The binder covers a largely helical face of an ABM domain-containing protein from Acidimicrobiales, together with an adjoining loop and a hydrophobic patch on the neighbouring strands. It is a 124-residue nanobody (VHH). All structures and effects on binding described here come from computation rather than experiment.

Target sequence: MGFIQVLEIKTSNYGEFEALHEQWLAETTGTRTVVSERICRDRDQPDTYVVIVEFPSYEEAMKNNDLPATATIADGMAAIADQPPTFRNLDLIRTD

Starting nanobody: QVQLQQSGGGLVQAGGSLRLSCAASGRDFWKYIMGWFRQAPGKEREFVGGIAAFSNSITYADSVRGRFTISRDDAKATVYLQMNSLKPEDTAVYYCATRRATGNSNFPSSGMIWGQGTQVTVSS

Here is the predicted structure of the unmutated complex.
Amino acid sequence: MGFIQVLEIKTSNYGEFEALHEQWLAETTGTRTVVSERICRDRDQPDTYVVIVEFPSYEEAMKNNDLPATATIADGMAAIADQPPTFRNLDLIRTD
Amino acid sequence: QVQLQQSGGGLVQAGGSLRLSCAASGRDFWKYIMGWFRQAPGKEREFVGGIAAFSNSITYADSVRGRFTISRDDAKATVYLQMNSLKPEDTAVYYCATRRATGNSNFPSSGMIWGQGTQVTVSS
């Protein structure tokens, strides 16, 4: 069963967010378990970004969490976040 | 100033389990990385595993992967090390350590604030 993680981060430093993300992509080429990722800016809330990540399953998402590069980007995100980020962990139950 | 208070540990038979706790004093706990290290007599302190400040990203040393589990409770500012399938080789003083996240490294051995240490002894 597919798995979706939705992350919300508030930061005034999107440039560093993007740099961290690009580094993560480079370091995890061929090893990350992400099916797709969409990075969005909230239209109504300033400095607010939402990342929507799809994995083949919860188990595959956990493998992605174990990658060393994932810990590195998490550390970098914490350094630039204005408040605790939020996470939604969602089982994909229907696609049309 | 963040201070760390460790608890748990003790004597256990091989194959057994223990859970260590590390409670932090301070605000914005989610901005801190938390690492577990261990030191056996006559050996260098070695990394066991750690949890990133921002999310649930967790890294384990190869020697403990699959046997140890790290978790955190942000409301209690506490990190846990669940140790299963313990071996005599796991005998050591276990330390938790923390540092404010900086975006440069995950779990350095330098620049950390250290807990007081907790003895874990695994008998055969």

Numbering is sequential along each chain and follows no antibody scheme. Initially, binder Phe54 (CDR2) occupies the hydrophobic patch, Trp30 (CDR1) lies against the target loop, and CDR3 meets target Thr72, Asp75 and Ala78. Each variant carries substitutions in the baseline, the best nanobody so far.

## Variant 1

Ala52Arg/Ser105Gly/Asn106Ser alters CDR2 and CDR3. Binder Ala52 grazes target Ala71, Ala74 and Asp75, binder Ser105 grazes the same aspartate, and binder Asn106 hydrogen-bonds to target Thr72. With these substitutions, predicted binding suffers. No reliable pose emerges; the shorter serine may fail to reach Thr72, but the individual effects cannot be separated.

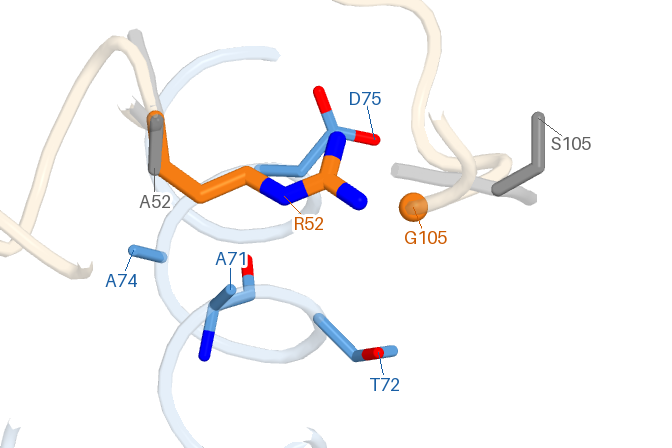
Ser105Gly and Ala52Arg are overlaid on the baseline pose, with old side chains gray, new ones orange, and target Ala71, Thr72, Ala74 and Asp75 blue. Here and below, any dashes link polar atoms that lie close in one sampled model; a bond that most other predictions lack is treated as absent in the text.

## Variant 2

Ser55Asp/Ser105Gly/Asn106Ser combines the same CDR3 pair with a negative charge at CDR2 Ser55, which rests against target Phe87. Relative to the baseline, this variant probably binds much worse. Its placement is uncertain, although the loss shared with variant 1 casts suspicion on the CDR3 pair.

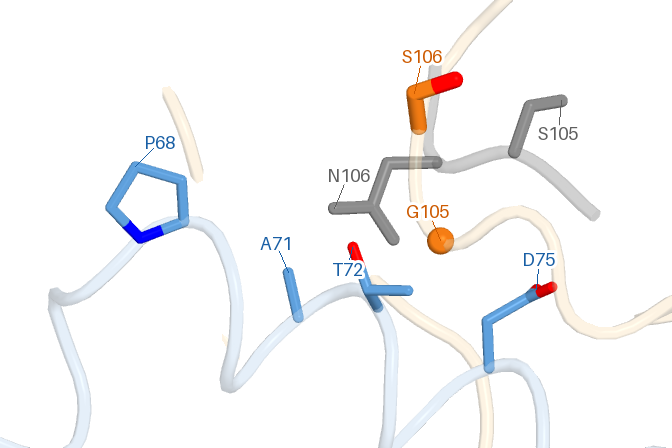
Ser105Gly and Asn106Ser appear beside target Pro68, Ala71, Thr72 and Asp75.

## Variant 3

Lys31Met/Asn106Leu makes two polar positions hydrophobic. CDR1 Lys31 lightly contacts target Ala78 and Ala81, while binder Asn106 bonds to target Thr72. The computed outcome, against the baseline, is a large loss. The complex is poorly defined, but leucine has no polar side-chain group to offer Thr72, which may contribute.

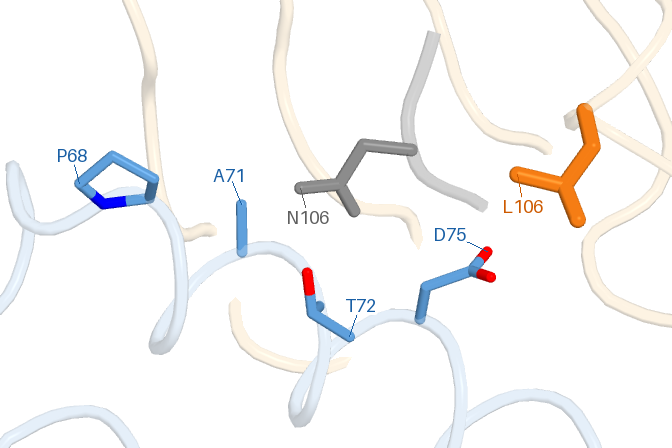
Asn106Leu is overlaid on the baseline pose near target Thr72 and Asp75.

## Variant 4

Phe54Met/Ser105Thr replaces the CDR2 ring nestled among target Leu7, Ile9, Ala74, Met77, Ala78, Pro85 and Phe87, and the CDR3 serine beside target Asp75. In the model, this renders the binder less sticky toward the target. No dependable pose results. Flexible methionine may fill the patch less well than a flat ring, though the threonine could also matter.

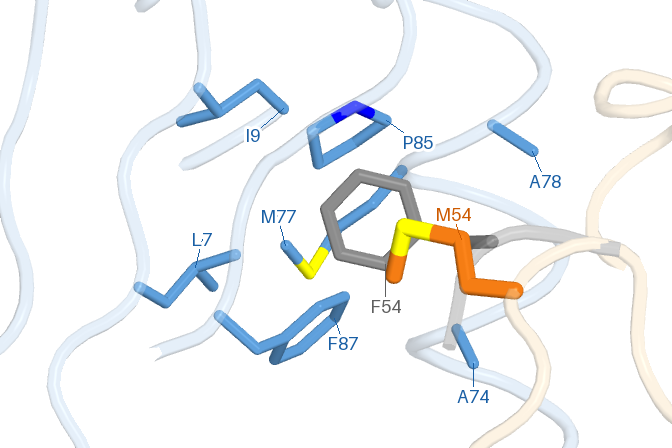
Phe54Met appears among target Leu7, Ile9, Met77, Pro85 and Phe87.

## Variant 5

Ala52Arg/Ser55Asp/Ser57Phe enlarges three CDR2 residues: Ala52 at the edge of target Ala71, Ala74 and Asp75, Ser55 on target Phe87, and Ser57 on target Thr70 and Ala71. With these applied, binding is predicted to be greatly enhanced, and the variant becomes the baseline.

Binder Arg52 hydrogen-bonds to the backbone of target Asn65 and lies along Thr70, Ala71 and Ala74. Binder Phe57 reaches target Met62, Asn65 and Asp66, while binder Asp55 keeps the Phe87 contact. Elsewhere, binder Lys31 gains hydrogen bonds to the backbone of target Ala78 and Ala79, and binder Arg99 forms a salt bridge with target Asp75. The wider footprint plausibly explains the gain. Arg52 and Asp55 each occur in an earlier losing variant, so their value may depend on the accompanying residues.

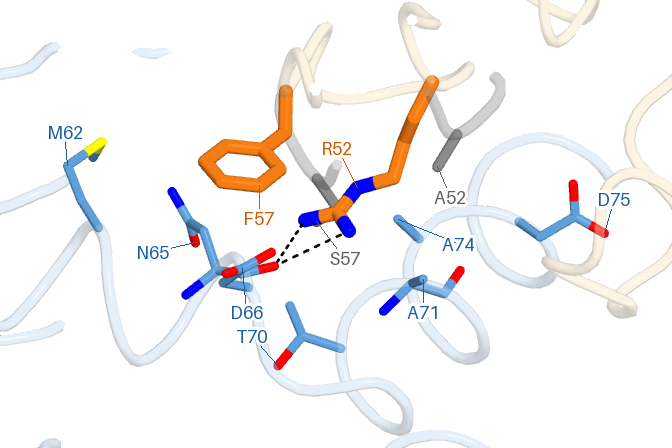
Ser57Phe and Ala52Arg appear with target Met62, Asn65, Asp66, Thr70, Ala71 and Ala74.

## Variant 6

Arg52Leu/Ala53Ile/Phe57His changes both CDR2 residues that contact target Asn65, plus binder Ala53, which skims target Ala74 and Ala78. For this combination, modelled binding suffers severely. The new contacts are unresolved, but leucine cannot supply arginine's hydrogen bond, and branched isoleucine may crowd the helix.

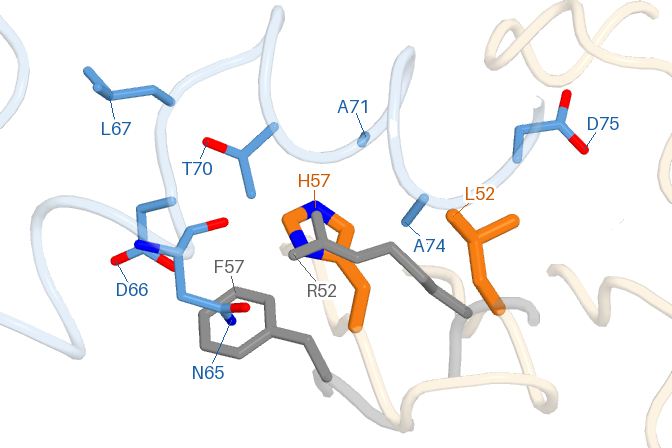
Phe57His and Arg52Leu appear with target Asn65, Asp66, Thr70 and Ala71.

## Variant 7

Arg52His/Ala101Asn shortens the side chain bonded to target Asn65 and enlarges CDR3 Ala101, which sits against target Asp75 and Ala78. Compared with the baseline, the variant is expected to bind far worse. It has no convincing pose. Histidine may lack the necessary reach, and asparagine may not fit where a methyl group does.

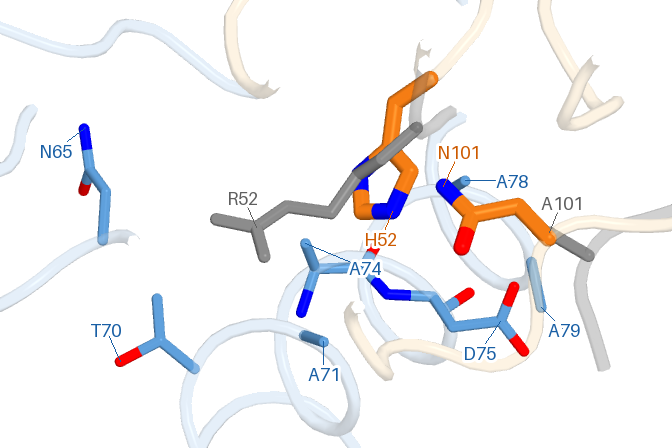
Arg52His and Ala101Asn are overlaid on the baseline pose near target Asn65, Asp75 and Ala78.

## Variant 8

Phe57Ser/Asn104Ser restores the original serine in place of the ring on target Met62, Asn65 and Asp66, and alters CDR3 Asn104, whose backbone bonds to target Asp75. The predicted result is a large loss against the baseline. No pose is well supported. Because serine can still make a backbone bond, removal of the ring seems the likelier cause.

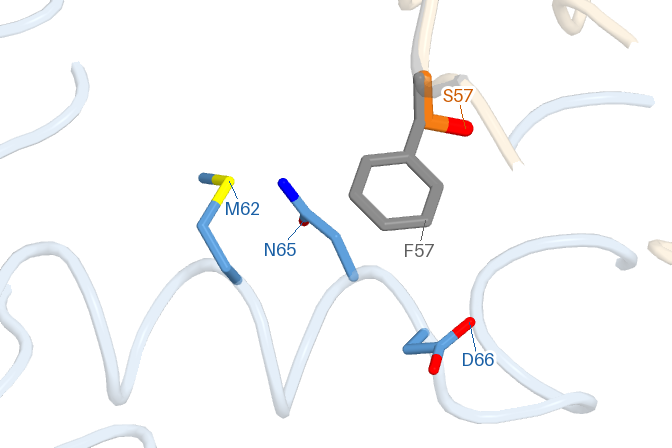
Phe57Ser is overlaid on the baseline pose beside target Met62, Asn65 and Asp66.

## Variant 9

Lys31Val/Arg52Val/Phe57Asn replaces the lysine bonded to the backbone of target Ala78, Ala79 and Ala81, the arginine bonded to target Asn65, and the ring on target Met62. These substitutions leave the modelled binder far less sticky. Its position is undetermined, but valine has neither the length nor the donor groups to reproduce those bonds, a likely part of the cost.

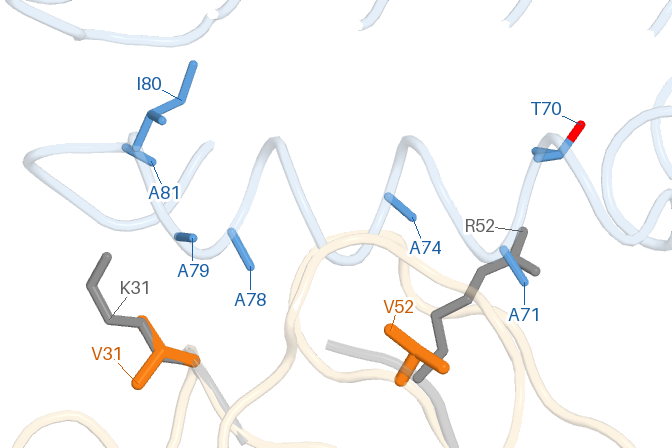
Lys31Val and Arg52Val are overlaid on the baseline pose near target Thr70, Ala74, Ala78 and Ala81.

## Variant 10

Trp30Leu/Phe54Met/Phe57Thr exchanges the aromatic residues covering, respectively, the target loop around Pro84, the hydrophobic patch, and target Met62, Asn65 and Asp66. With these in place, predicted binding is sharply reduced. No credible pose remains, perhaps because the smaller side chains give up packing across the whole site.

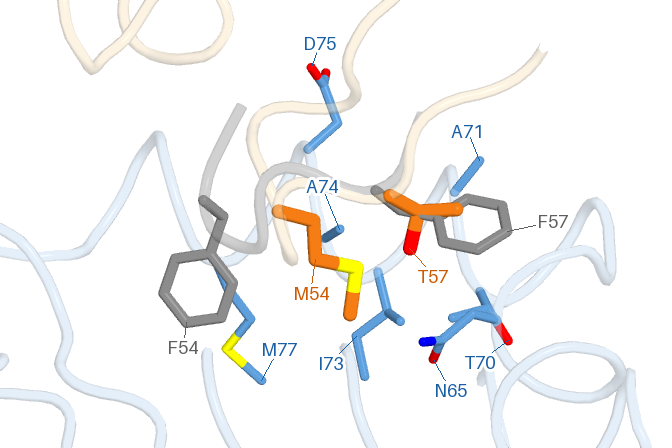
Phe54Met and Phe57Thr are overlaid on the baseline pose near target Asn65, Thr70, Ala74 and Met77.

## Variant 11

Arg52Asn/Gly103Thr/Ser105Glu changes the partner of target Asn65 and two CDR3 residues: Gly103, whose backbone bonds to target Asp75, and Ser105, which brushes target Thr72 and Asp75. Here, computed binding suffers heavily. The geometry is uncertain, but threonine may distort the binder loop, glutamate may repel Asp75, and asparagine may fall short of Asn65.

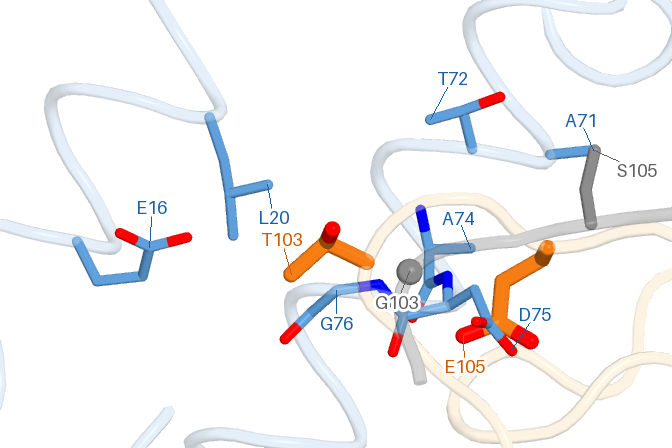
Gly103Thr and Ser105Glu are overlaid on the baseline pose near target Thr72, Asp75 and Gly76.

## Variant 12

Trp30Leu/Lys31Phe/Ala53Tyr alters the tryptophan on the target loop, the lysine bonded to the backbone around target Ala79, and the alanine near target Ala74 and Ala78. Relative to the baseline, binding is predicted to be much weaker. The model settles on no pose. The added rings apparently do not compensate for the lost indole and amine, and may themselves clash.

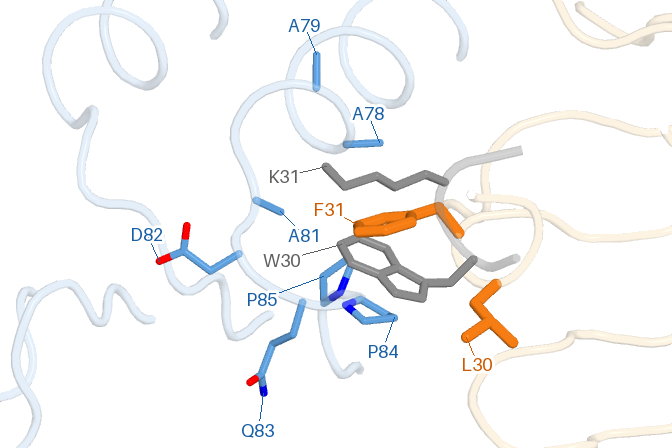
Lys31Phe and Trp30Leu appear with target Ala78, Ala79, Ala81, Gln83 and Pro84.

## Variant 13

Trp30Met/Ala101Glu/Gly103Asn replaces the same tryptophan and two small CDR3 residues that contact target Asp75. The expected outcome, with the baseline as reference, is a large loss. Contacts cannot be assigned, though a carboxylate beside Asp75 and reduced coverage of the target loop are both plausible penalties.

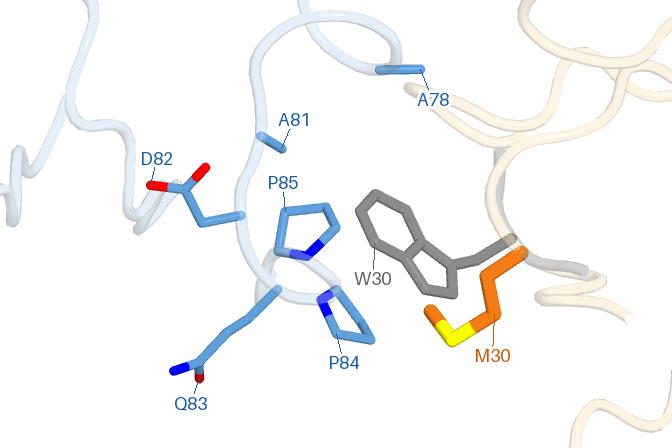
Trp30Met is overlaid on the baseline pose beside target Ala81, Gln83, Pro84 and Pro85.

## Variant 14

Phe57Trp/Ile58Thr enlarges the ring on target Met62, Asn65 and Asp66 and changes CDR2 Ile58, which makes no persistent target contact. The pair renders the binder stickier in the prediction, and both substitutions pass into the new baseline.

Binder Trp57 retains the packing and adds a hydrogen bond to target Asp66, while binder Thr58 still lacks a stable contact. In addition, binder Trp30 now touches target Asp82, and binder Ser105 hydrogen-bonds to target Thr72. The indole NH, a donor that phenylalanine lacks, offers a likely explanation, although an indirect contribution from Thr58 cannot be excluded.

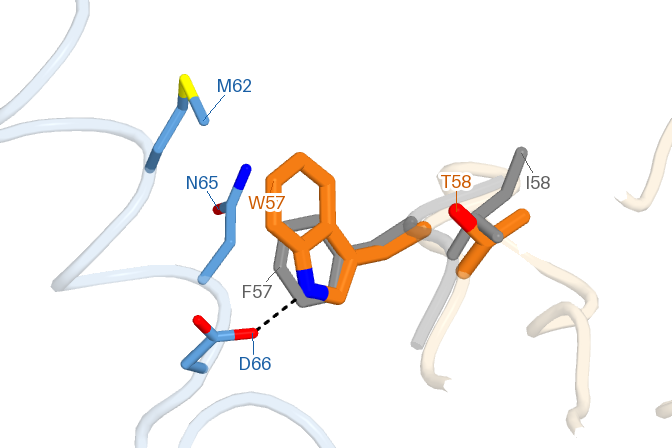
Phe57Trp and Ile58Thr appear with target Met62, Asn65 and Asp66.

## Variant 15

Arg52Gly/Ala101Gly removes one side chain spanning target Asn65, Thr70, Ala71 and Ala74 and another resting on target Asp75 and Ala78. With both gone, modelled binding is greatly reduced. No trustworthy pose is found; lost contacts and more flexible loops could both be responsible.

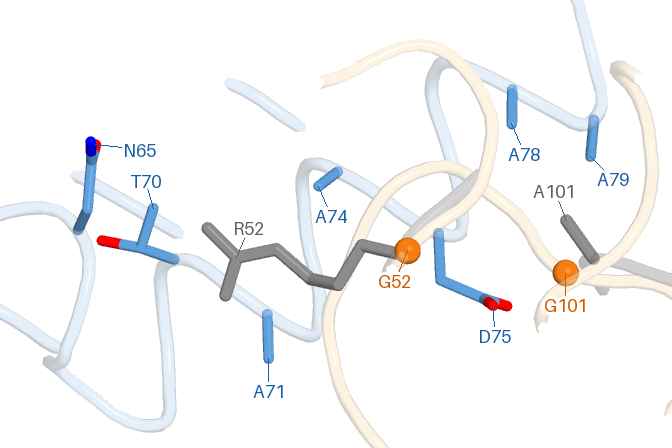
Arg52Gly and Ala101Gly are overlaid on the baseline pose near target Asn65, Ala71, Asp75 and Ala78.

## Variant 16

Ala101Pro/Asn104Trp changes two CDR3 residues that engage target Asp75, the first by packing and the second through its backbone. For this pair, predicted binding suffers greatly. The arrangement is unresolved, but proline's constrained backbone or tryptophan's bulk may disturb the loop around the carboxylate.

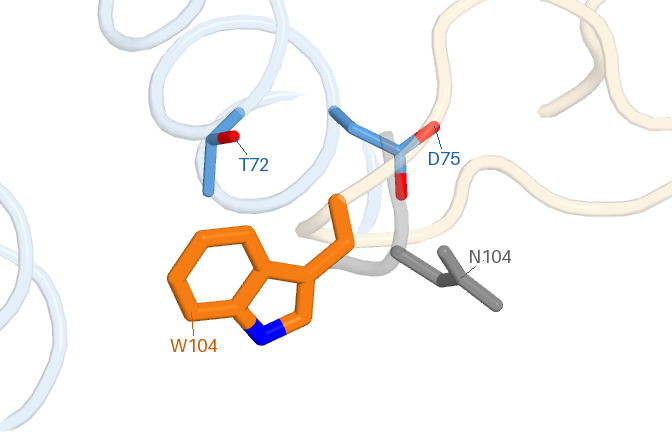
Asn104Trp is overlaid on the baseline pose beside target Thr72 and Asp75.

## Variant 17

Lys31Tyr/Phe54Ser/Asp55Thr replaces the lysine at the end of the target helix, the ring in the hydrophobic patch, and the aspartate on target Phe87. Against the baseline, this variant is expected to bind far worse. It cannot be placed with confidence. Serine presumably leaves the patch unfilled, and loss of the lysine's bonds may compound the effect.

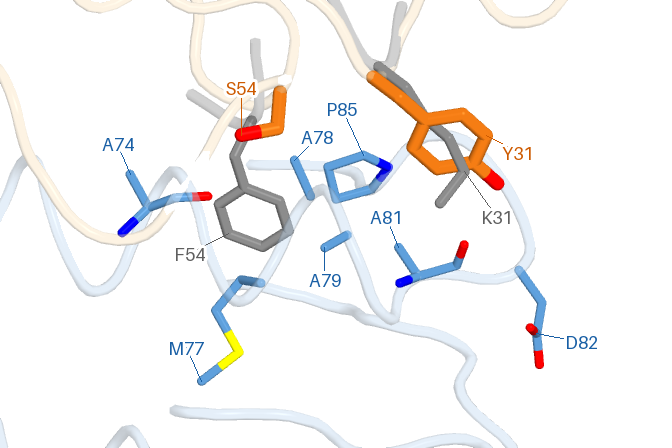
Phe54Ser and Lys31Tyr are overlaid on the baseline pose near target Met77, Ala78, Ala81 and Pro85.

## Variant 18

Trp57Arg/Asn104Asp introduces charges at binder Trp57, which covers target Met62, Asn65 and Asp66 and bonds to the last, and at binder Asn104, whose backbone bonds to target Asp75. The computed outcome relative to the baseline is a loss.

Binder Arg57 still lies against target Met62 and Asn65 and forms a salt bridge with Asp66. Binder Asp104, however, loses the backbone bond and only grazes target Asp75. Repulsion between these two aspartates may outweigh the new salt bridge, or arginine may pack less well than the indole.

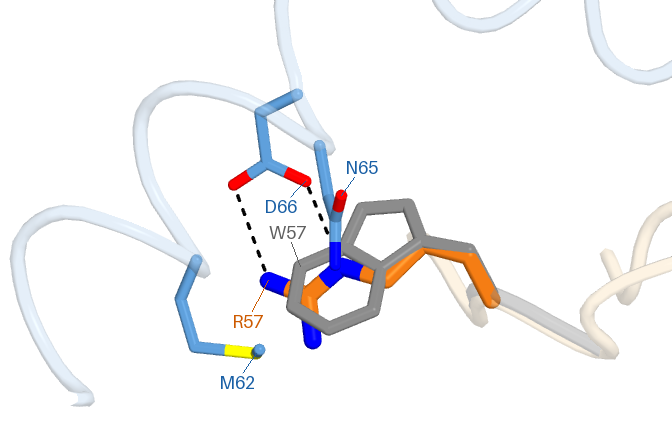
Trp57Arg appears with target Met62, Asn65 and Asp66.

## Final design and target preferences

The best design is variant 14, which carries Ala52Arg/Ser55Asp/Ser57Trp/Ile58Thr relative to the start. It is predicted to bind far better than the starting nanobody, with a confidently modelled interface.

Final sequence: QVQLQQSGGGLVQAGGSLRLSCAASGRDFWKYIMGWFRQAPGKEREFVGGIRAFDNWTTYADSVRGRFTISRDDAKATVYLQMNSLKPEDTAVYYCATRRATGNSNFPSSGMIWGQGTQVTVSS

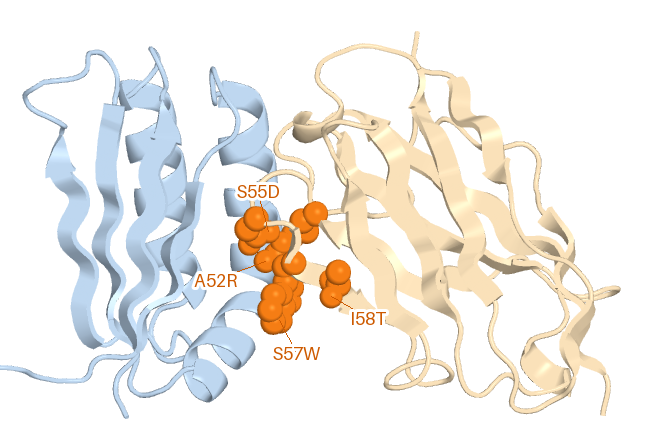
The whole final complex is shown with the target pale blue, the binder pale orange, and side chains that differ from the start as orange spheres.

The predictions favor aromatic side chains at three binder positions: Trp30 on the target loop from Ala81 to Pro85, Phe54 in the patch around target Leu7, Ile9, Met77 and Phe87, and Trp57 on target Met62, Asn65 and Asp66, where the ring also donates a hydrogen bond. They also favor long donors that reach the target backbone, with binder Lys31 at target Ala78, Ala79 and Ala81, and binder Arg52 at target Asn65.

Target Asp75 appears best served by a salt bridge from binder Arg99, a compact Ala101, and backbone bonds from Thr102, Gly103 and Asn104, with binder Ser105 bonding to nearby target Thr72. Binder Asp55 and Thr58 are carried along without evidence of individual benefit.

Because every variant combines substitutions, these single-position preferences remain inferences. The predictions argue against shrinking the aromatic residues, replacing Lys31 or Arg52 with side chains that cannot make their bonds, and adding bulk or negative charge to CDR3 where it meets target Asp75.